# Minibinder variants against hemolysin XhlA

The target was hemolysin XhlA from Selenomonas.

Target sequence: MKGTHMDQSLTERLARIEEQLTVIRREHPACKDELHSIGRQIAAIESSLKSAHKRIDDFKRDVCWTIGMSTTLVGIFATILTWALGGR

Starting binder: SHNDNAAKDARYKRAKATSIRLIRQNAVGSLSKLLSLTIKTKKELDALKAIGDKKGVKEVQKEFRSKVAGIVGQHKANMAAIFNAPMAEVLA

The two are predicted to dock like this:
């Protein structure tokens, strides 16, 4: 009968510990999956941000160059006309 | 997903092509205005020189310089508007 008392108390404590470990195991895998999902989202945002910066930089360079060349041409033409027809 | 990235690239290329088209149209428009102004001004100068109106020549030359500066100023303002267009709206 003594072993029955020790077994019941120890069994209840082990059952409680086992339940706590089961809860931790379930929450740990779900938390790990959630962290992986967040990590994938962060990586996707970083990739999208780098791609957007590259597109903006390429746009600015190409458009600025085109504007610069066009404005220079118009400015040179206007200067020539002012010299030729605008007089003293 | 995959199609979303291709659609974003297509919109970017379209927006860039549209900006370059507007730049070209502004340049052609400004050059056309300068040409029309030059033709008109040359006719006025020739007429005034033929009658010896030296004061009239100086006034037309002053007006020509002012109008050229106005055309160049508007050209630059249009280019600034094209450059500052909400490219972010297209890239978002």

All structures and binding outcomes here were computed predictions, and none was measured.

## V57→T

With V57→T in the binder, predicted affinity for the target held steady. Position 57, in helix 2, made no stable target contact as either valine or the similarly sized but polar threonine, which probably explains the tolerance. The starting binder remained the working design.

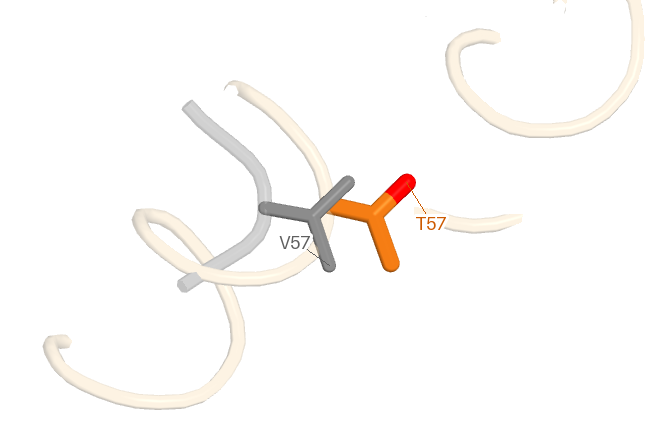
V57→T, with the old side chain in gray and the new one in orange; target residues, blue in close-ups, were too distant to be drawn here. Each close-up shows one of several predicted models, with close polar atoms joined by dashes; some don't hold up in repeat predictions, and the text doesn't count them.

## M87→L

The M87→L candidate was classed as neutral for predicted affinity. Methionine at this helix 2 position rested against target F59, and leucine did the same, suggesting that either hydrophobic side chain suited the aromatic ring. The mutation was not kept.

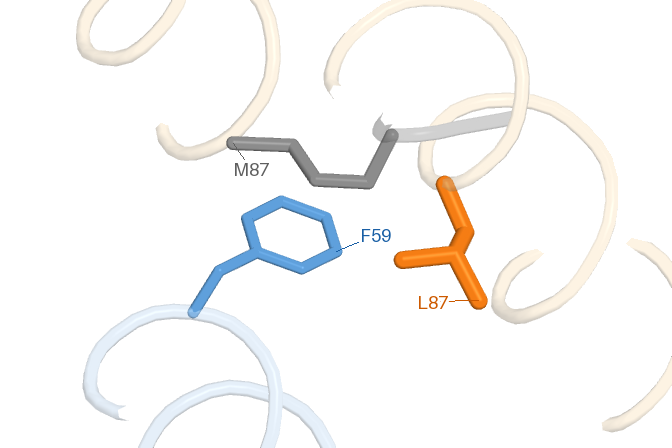
M87→L beside target F59.

## R65→H and H75→L

The candidate combining R65→H and H75→L, both in helix 2, was predicted to bind about as well as the working design. H65 still touched target T82 but lost arginine's packing and hydrogen bond to the backbone of target G86. L75 kept target V74 and let go of T71. A new hydrogen bond from binder Q61 to the backbone of target L85 may have compensated. Neither mutation was kept.

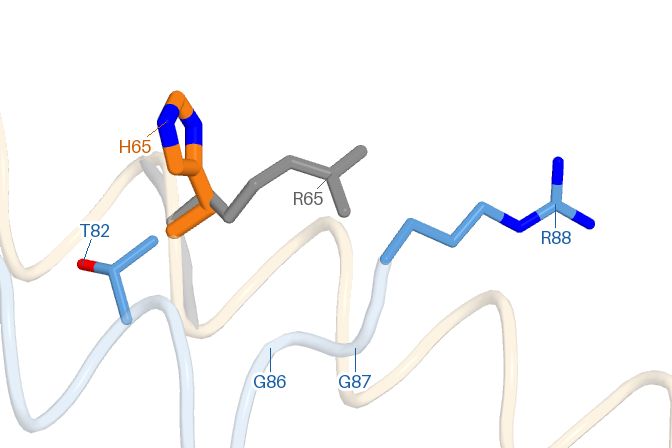
R65→H with target T82, G86, G87 and R88.

## M79→N

After M79→N, the binder was predicted to bind more tightly. Asparagine lay against target I67 from helix 2, as methionine had, so the contact changes were elsewhere. Binder H75 traded its packing against target T71 for a hydrogen bond to S70, while binder S30 and L34 reached target V74 and A78, respectively. A shorter, polar residue may have let the helix settle better beside the target's hydroxyl groups. This candidate became the working design.

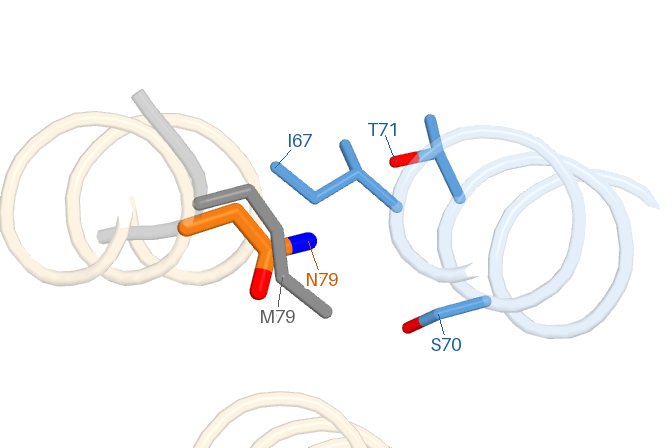
M79→N with target I67, S70 and T71.

## F83→L

F83→L was worth a look because it left predicted binding about where it was. In helix 2, phenylalanine had spanned target F59, V63, C64 and I67, whereas leucine reached only I67. A new salt bridge between binder D9 and target R55, along with packing of binder K16 against target D62, may have offset the loss. The working design kept F83.

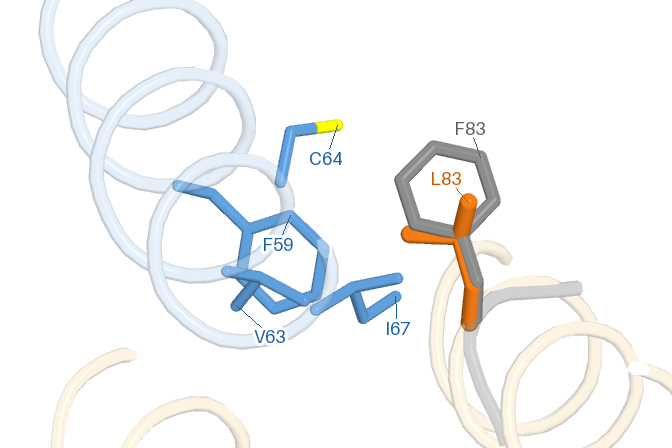
F83→L with target F59, V63, C64 and I67.

## Y12→E and I20→N

When the binder carried Y12→E and I20→N, both in helix 1, its predicted affinity fell sharply. Y12 had packed against target R55 and F59 and hydrogen-bonded to their backbones. Glutamate retained only the R55 packing and formed no salt bridge. I20 had grazed target V63 and T66, while asparagine touched T66 and hydrogen-bonded to it.

A negative charge near target D58, or a polar amide near hydrophobic V63, could have been costly, but the effects were not separated. Both mutations were dropped.

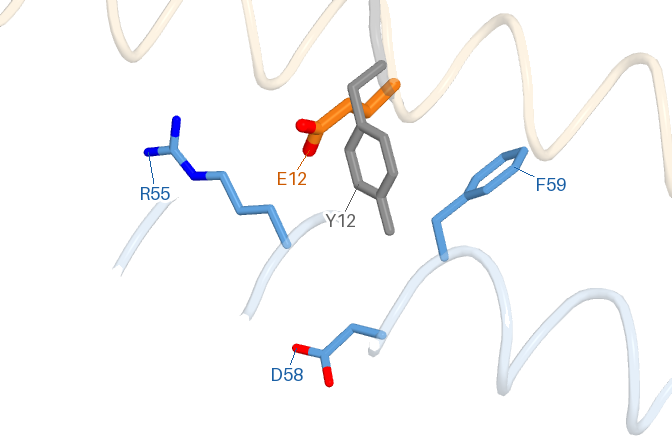
Y12→E with target R55, D58 and F59.

## K16→L

The prediction classed K16→L as affinity-reducing. Lysine in helix 1 had laid its hydrocarbon stem against target F59 and formed a salt bridge with target D62. Leucine preserved the F59 contact but could not pair with the acid, so the missing charge was a plausible cause. Binder F83 also lost touch with target F59. The working design kept K16.

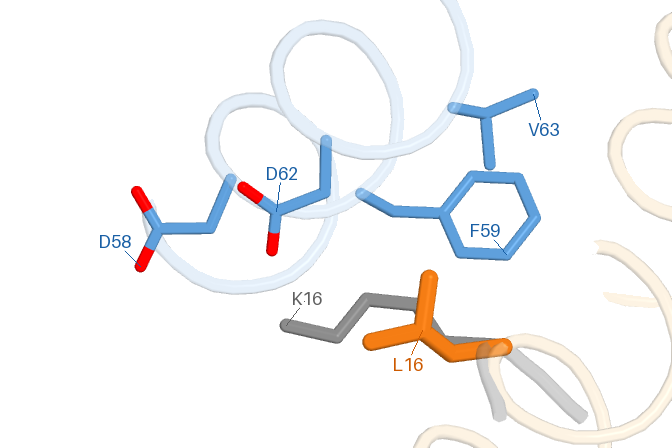
K16→L with target D58, F59, D62 and V63.

## H75→W

The H75→W candidate was predicted to bind far less avidly than the working design. Histidine in helix 2 had hydrogen-bonded to target S70 and fitted against S70 and V74. The tryptophan complex could not be modelled reliably, so its contacts were unknown. Since leucine had been tolerated here in an earlier paired candidate, excess bulk seemed a likelier cause than the loss of histidine itself. H75 stayed.

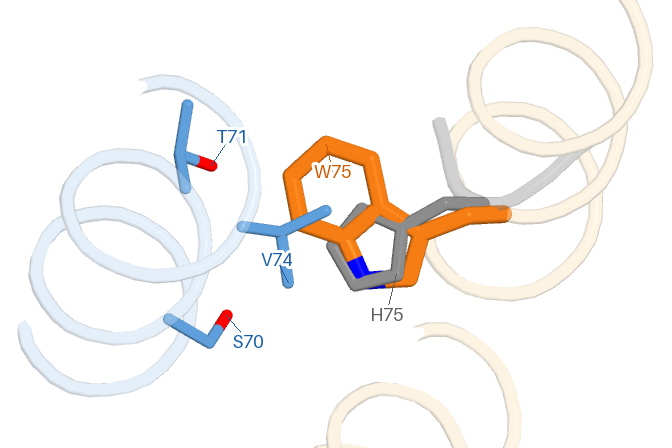
H75→W with target S70, T71 and V74.

## P86→G

After P86→G, the binder was expected to hold the target more tightly. Proline in helix 2 had leaned on target F59, which glycine only brushed. In helix 1, however, D9 gained a salt bridge to target R55, K16 packed against target D62, and S19 met target F59, although Y12 lost its hydrogen bonds to the target backbone. Removing proline's rigid ring may have let both helices adjust around this part of the target. The mutation joined M79→N in the working design.

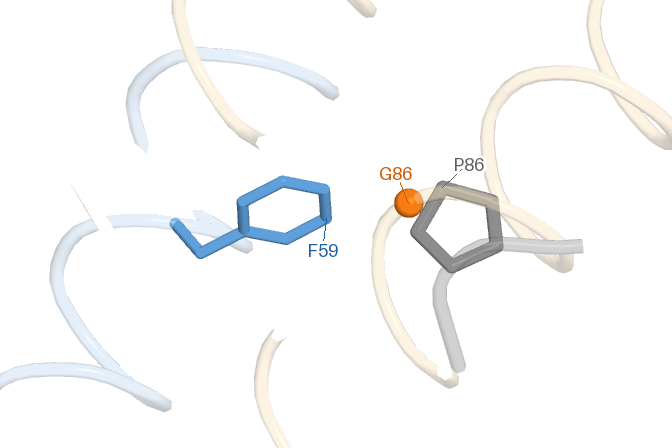
P86→G beside target F59.

## S30→V

S30→V merited a look as a gain in hydrophobicity that did not move predicted binding. Serine and valine both touched target V74 from helix 1. Elsewhere, binder H75 gained contact with target T71 as binder K76 lost it, and binder L34 left target A78, so packing seemed merely redistributed. The mutation was not kept.

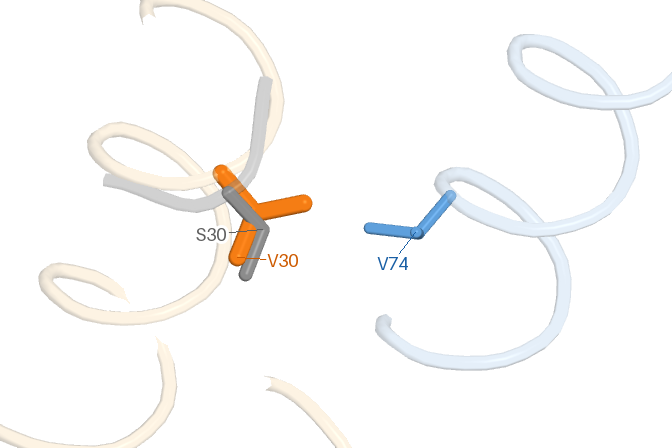
S30→V beside target V74.

## L34→I and V68→I

With L34→I and V68→I in place, the binder's computed affinity held steady. L34 in helix 1 had sat against target F77 and A78, whereas isoleucine, which branches closer to the backbone, only skimmed V74, A78 and L81. In helix 2, I68 kept valine's contact with target A78. This hydrophobic stretch appeared to accept a looser fit. Neither mutation was carried forward.

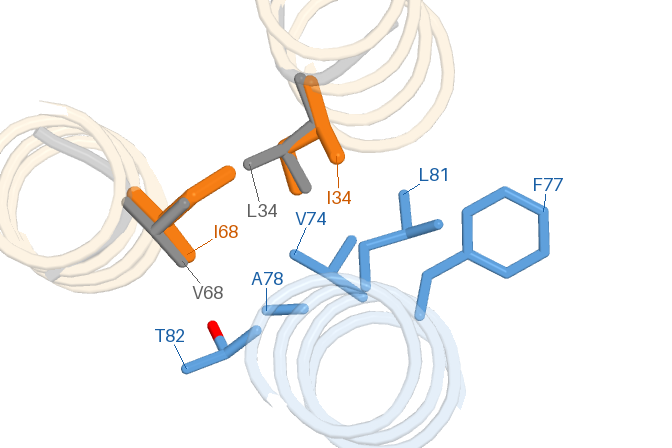
L34→I and V68→I with target V74, F77, A78, L81 and T82.

## F64→H

F64→H fell into the affinity-neutral class in the predictions. Phenylalanine in helix 2 had covered target L81, L85 and G86. Histidine kept L85 and added packing and a hydrogen bond with target T82, while binder K42 also reached target L85. The polar bond may have made up for reduced hydrophobic coverage. The working design retained F64.

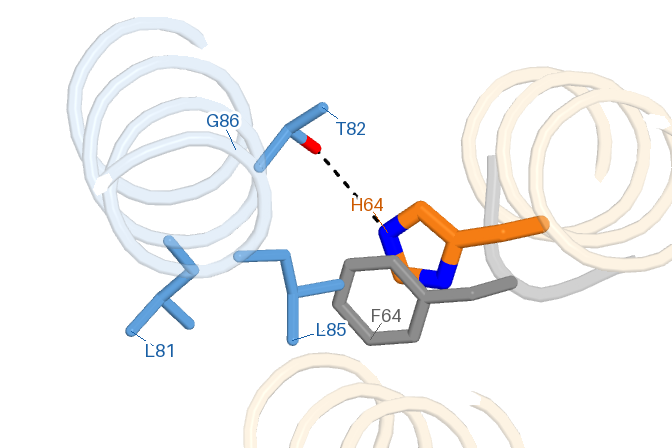
F64→H with target L81, T82, L85 and G86.

## D9→L

The D9→L candidate was expected to bind about as well as the working design. Aspartate in helix 1 had formed a salt bridge with target R55, and leucine made no lasting target contact. Ion pairs at the edge of an interface often contribute little because water competes for the charges, which may have applied here. D9 stayed.

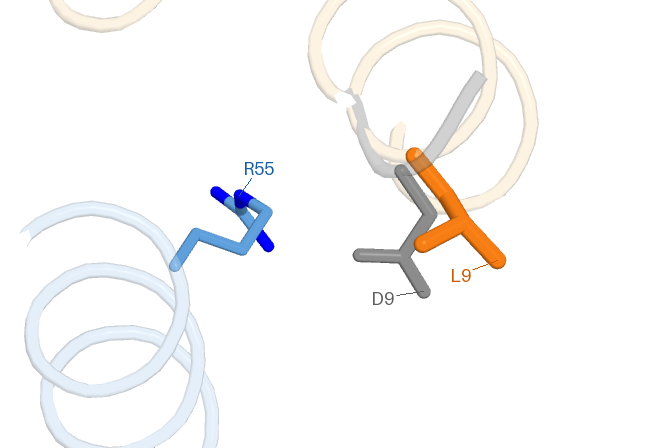
D9→L beside target R55.

## K8→Y and L34→F

After K8→Y and L34→F, both in helix 1, the binder was predicted to bind as before. K8 had only grazed target R55, and tyrosine found no stable partner. F34 kept leucine's contacts with target F77 and A78 and extended to V74 and L81. However, binder L31 lost target V74 and binder T38 lost target L81, so the larger ring seemed to take over its neighbours' contacts. Neither mutation was kept.

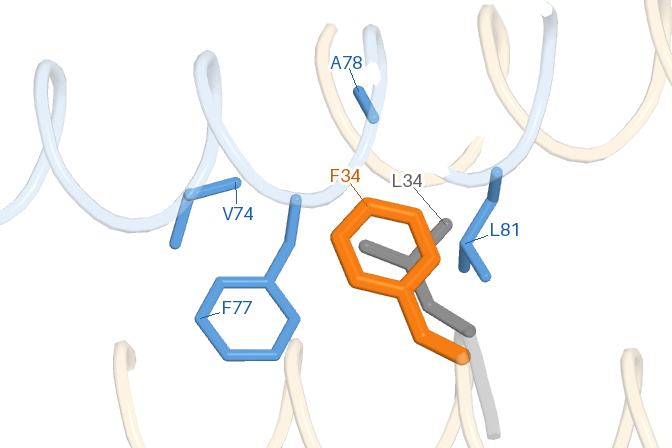
L34→F with target V74, F77, A78 and L81.

## L31→G

L31→G was of interest because it removed a side chain without shifting predicted binding. Leucine in helix 1 had nestled against target L73, V74 and F77, while glycine scarcely reached F77. Nothing new formed elsewhere, and the contacts did not explain the tolerance. The working design kept L31.

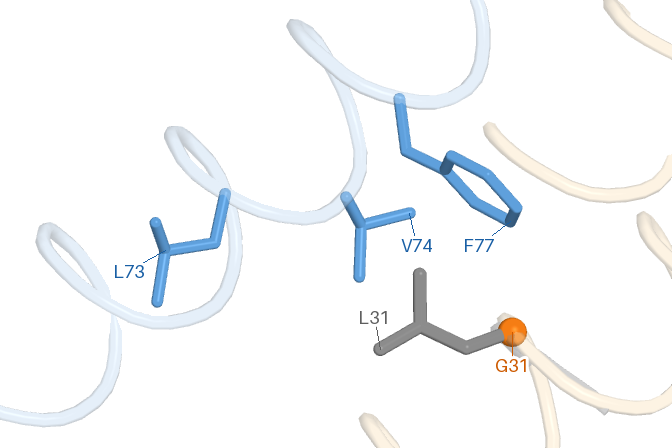
L31→G with target L73, V74 and F77.

## Y12→A and R24→S

When the binder carried Y12→A and R24→S, both in helix 1, its predicted affinity rose. Alanine kept tyrosine's contact with target R55 but not with F59, and position 24 had no stable target contact before or after. Binder Q61 gained target G87, while binder K8 came close to the like charge of target R55.

These contacts offered no clear explanation, and neither mutation could be credited alone. The result did suggest that losing the tyrosine ring was not enough to explain the fall with Y12→E and I20→N. Both Y12→A and R24→S entered the working design.

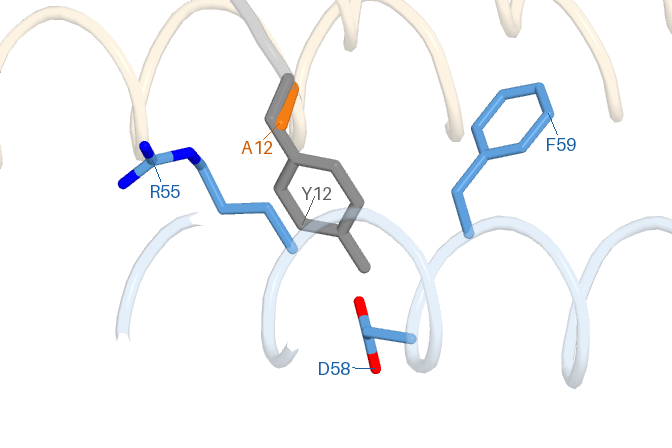
Y12→A with target R55, D58 and F59.

## F64→L

The computed classification for F64→L was affinity-neutral. Leucine preserved phenylalanine's contacts from helix 2 to target L81 and L85. Around it, binder T41 and K42 replaced T38 against target L85, and binder R65 lost its packing against target G86. An aromatic ring appeared unnecessary for covering these target leucines. The mutation was not kept.

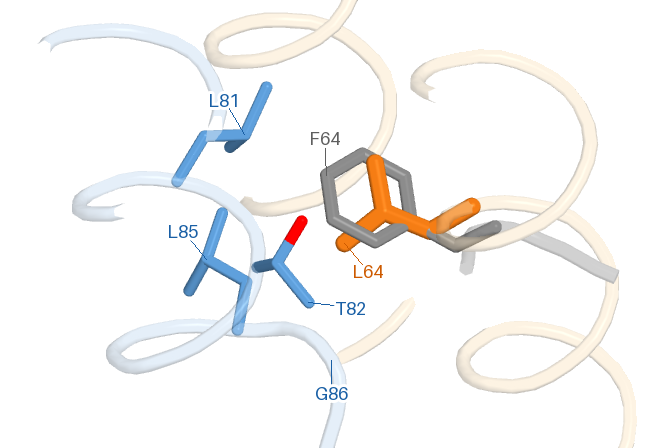
F64→L with target L81, T82, L85 and G86.

## L35→K

The L35→K candidate was predicted to bind about as avidly as the working design. Neither leucine nor lysine made a persistent target contact from this helix 1 position, so the added charge probably stayed in solvent. The working design was unchanged.

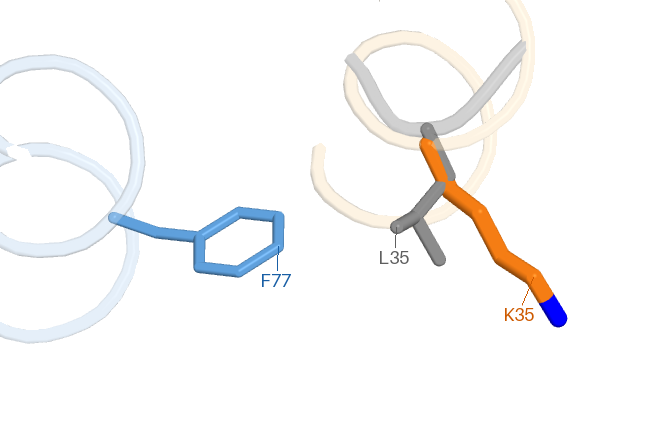
L35→K with target F77.

## Final design: Y12→A, R24→S, M79→N and P86→G

The best design overall carried these four mutations. Its predicted binding was far better than that of the starting binder, and its interface was modelled with confidence.

Final binder: SHNDNAAKDARAKRAKATSIRLISQNAVGSLSKLLSLTIKTKKELDALKAIGDKKGVKEVQKEFRSKVAGIVGQHKANNAAIFNAGMAEVLA

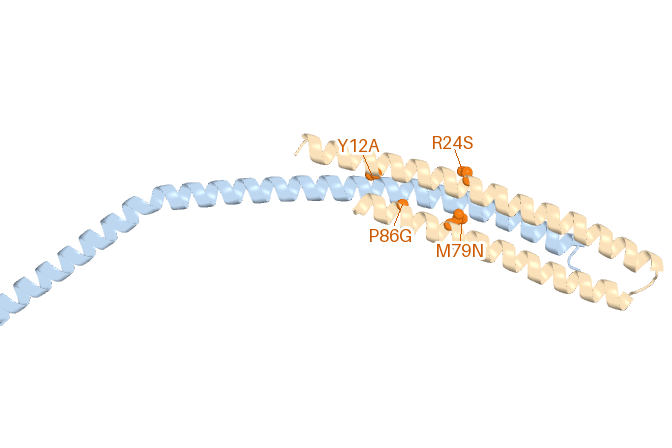
The whole final complex, with the target in pale blue, the binder in pale orange and side chains that differ from the start as orange spheres.

## What this target wanted from a binder

The predictions favored two binder helices lying along the largely hydrophobic target helix from R55 to L85. The clearest preferences lay at its polar spots. Binder position 16 did better with lysine, which could both cover target F59 and pair with D62, and in the final design with D58 too. Position 75 suited a medium-sized residue, such as histidine bonded to target S70. Position 79 favored the compact, polar asparagine, which ended up against target I67 and hydrogen-bonded to T71. Glycine was preferred to proline at 86, and alanine at 12 was favored together with serine at 24.

Binder I23, L31, L34, F64, V68, F83, M87, V90 and L91 supplied the hydrophobic surface. Those that were varied tolerated changes of size or shape, and extra bulk brought no predicted gain. The predictions argued against tryptophan at 75, against exchanging the charge at 16 for leucine, and against combining glutamate at 12 with asparagine at 20.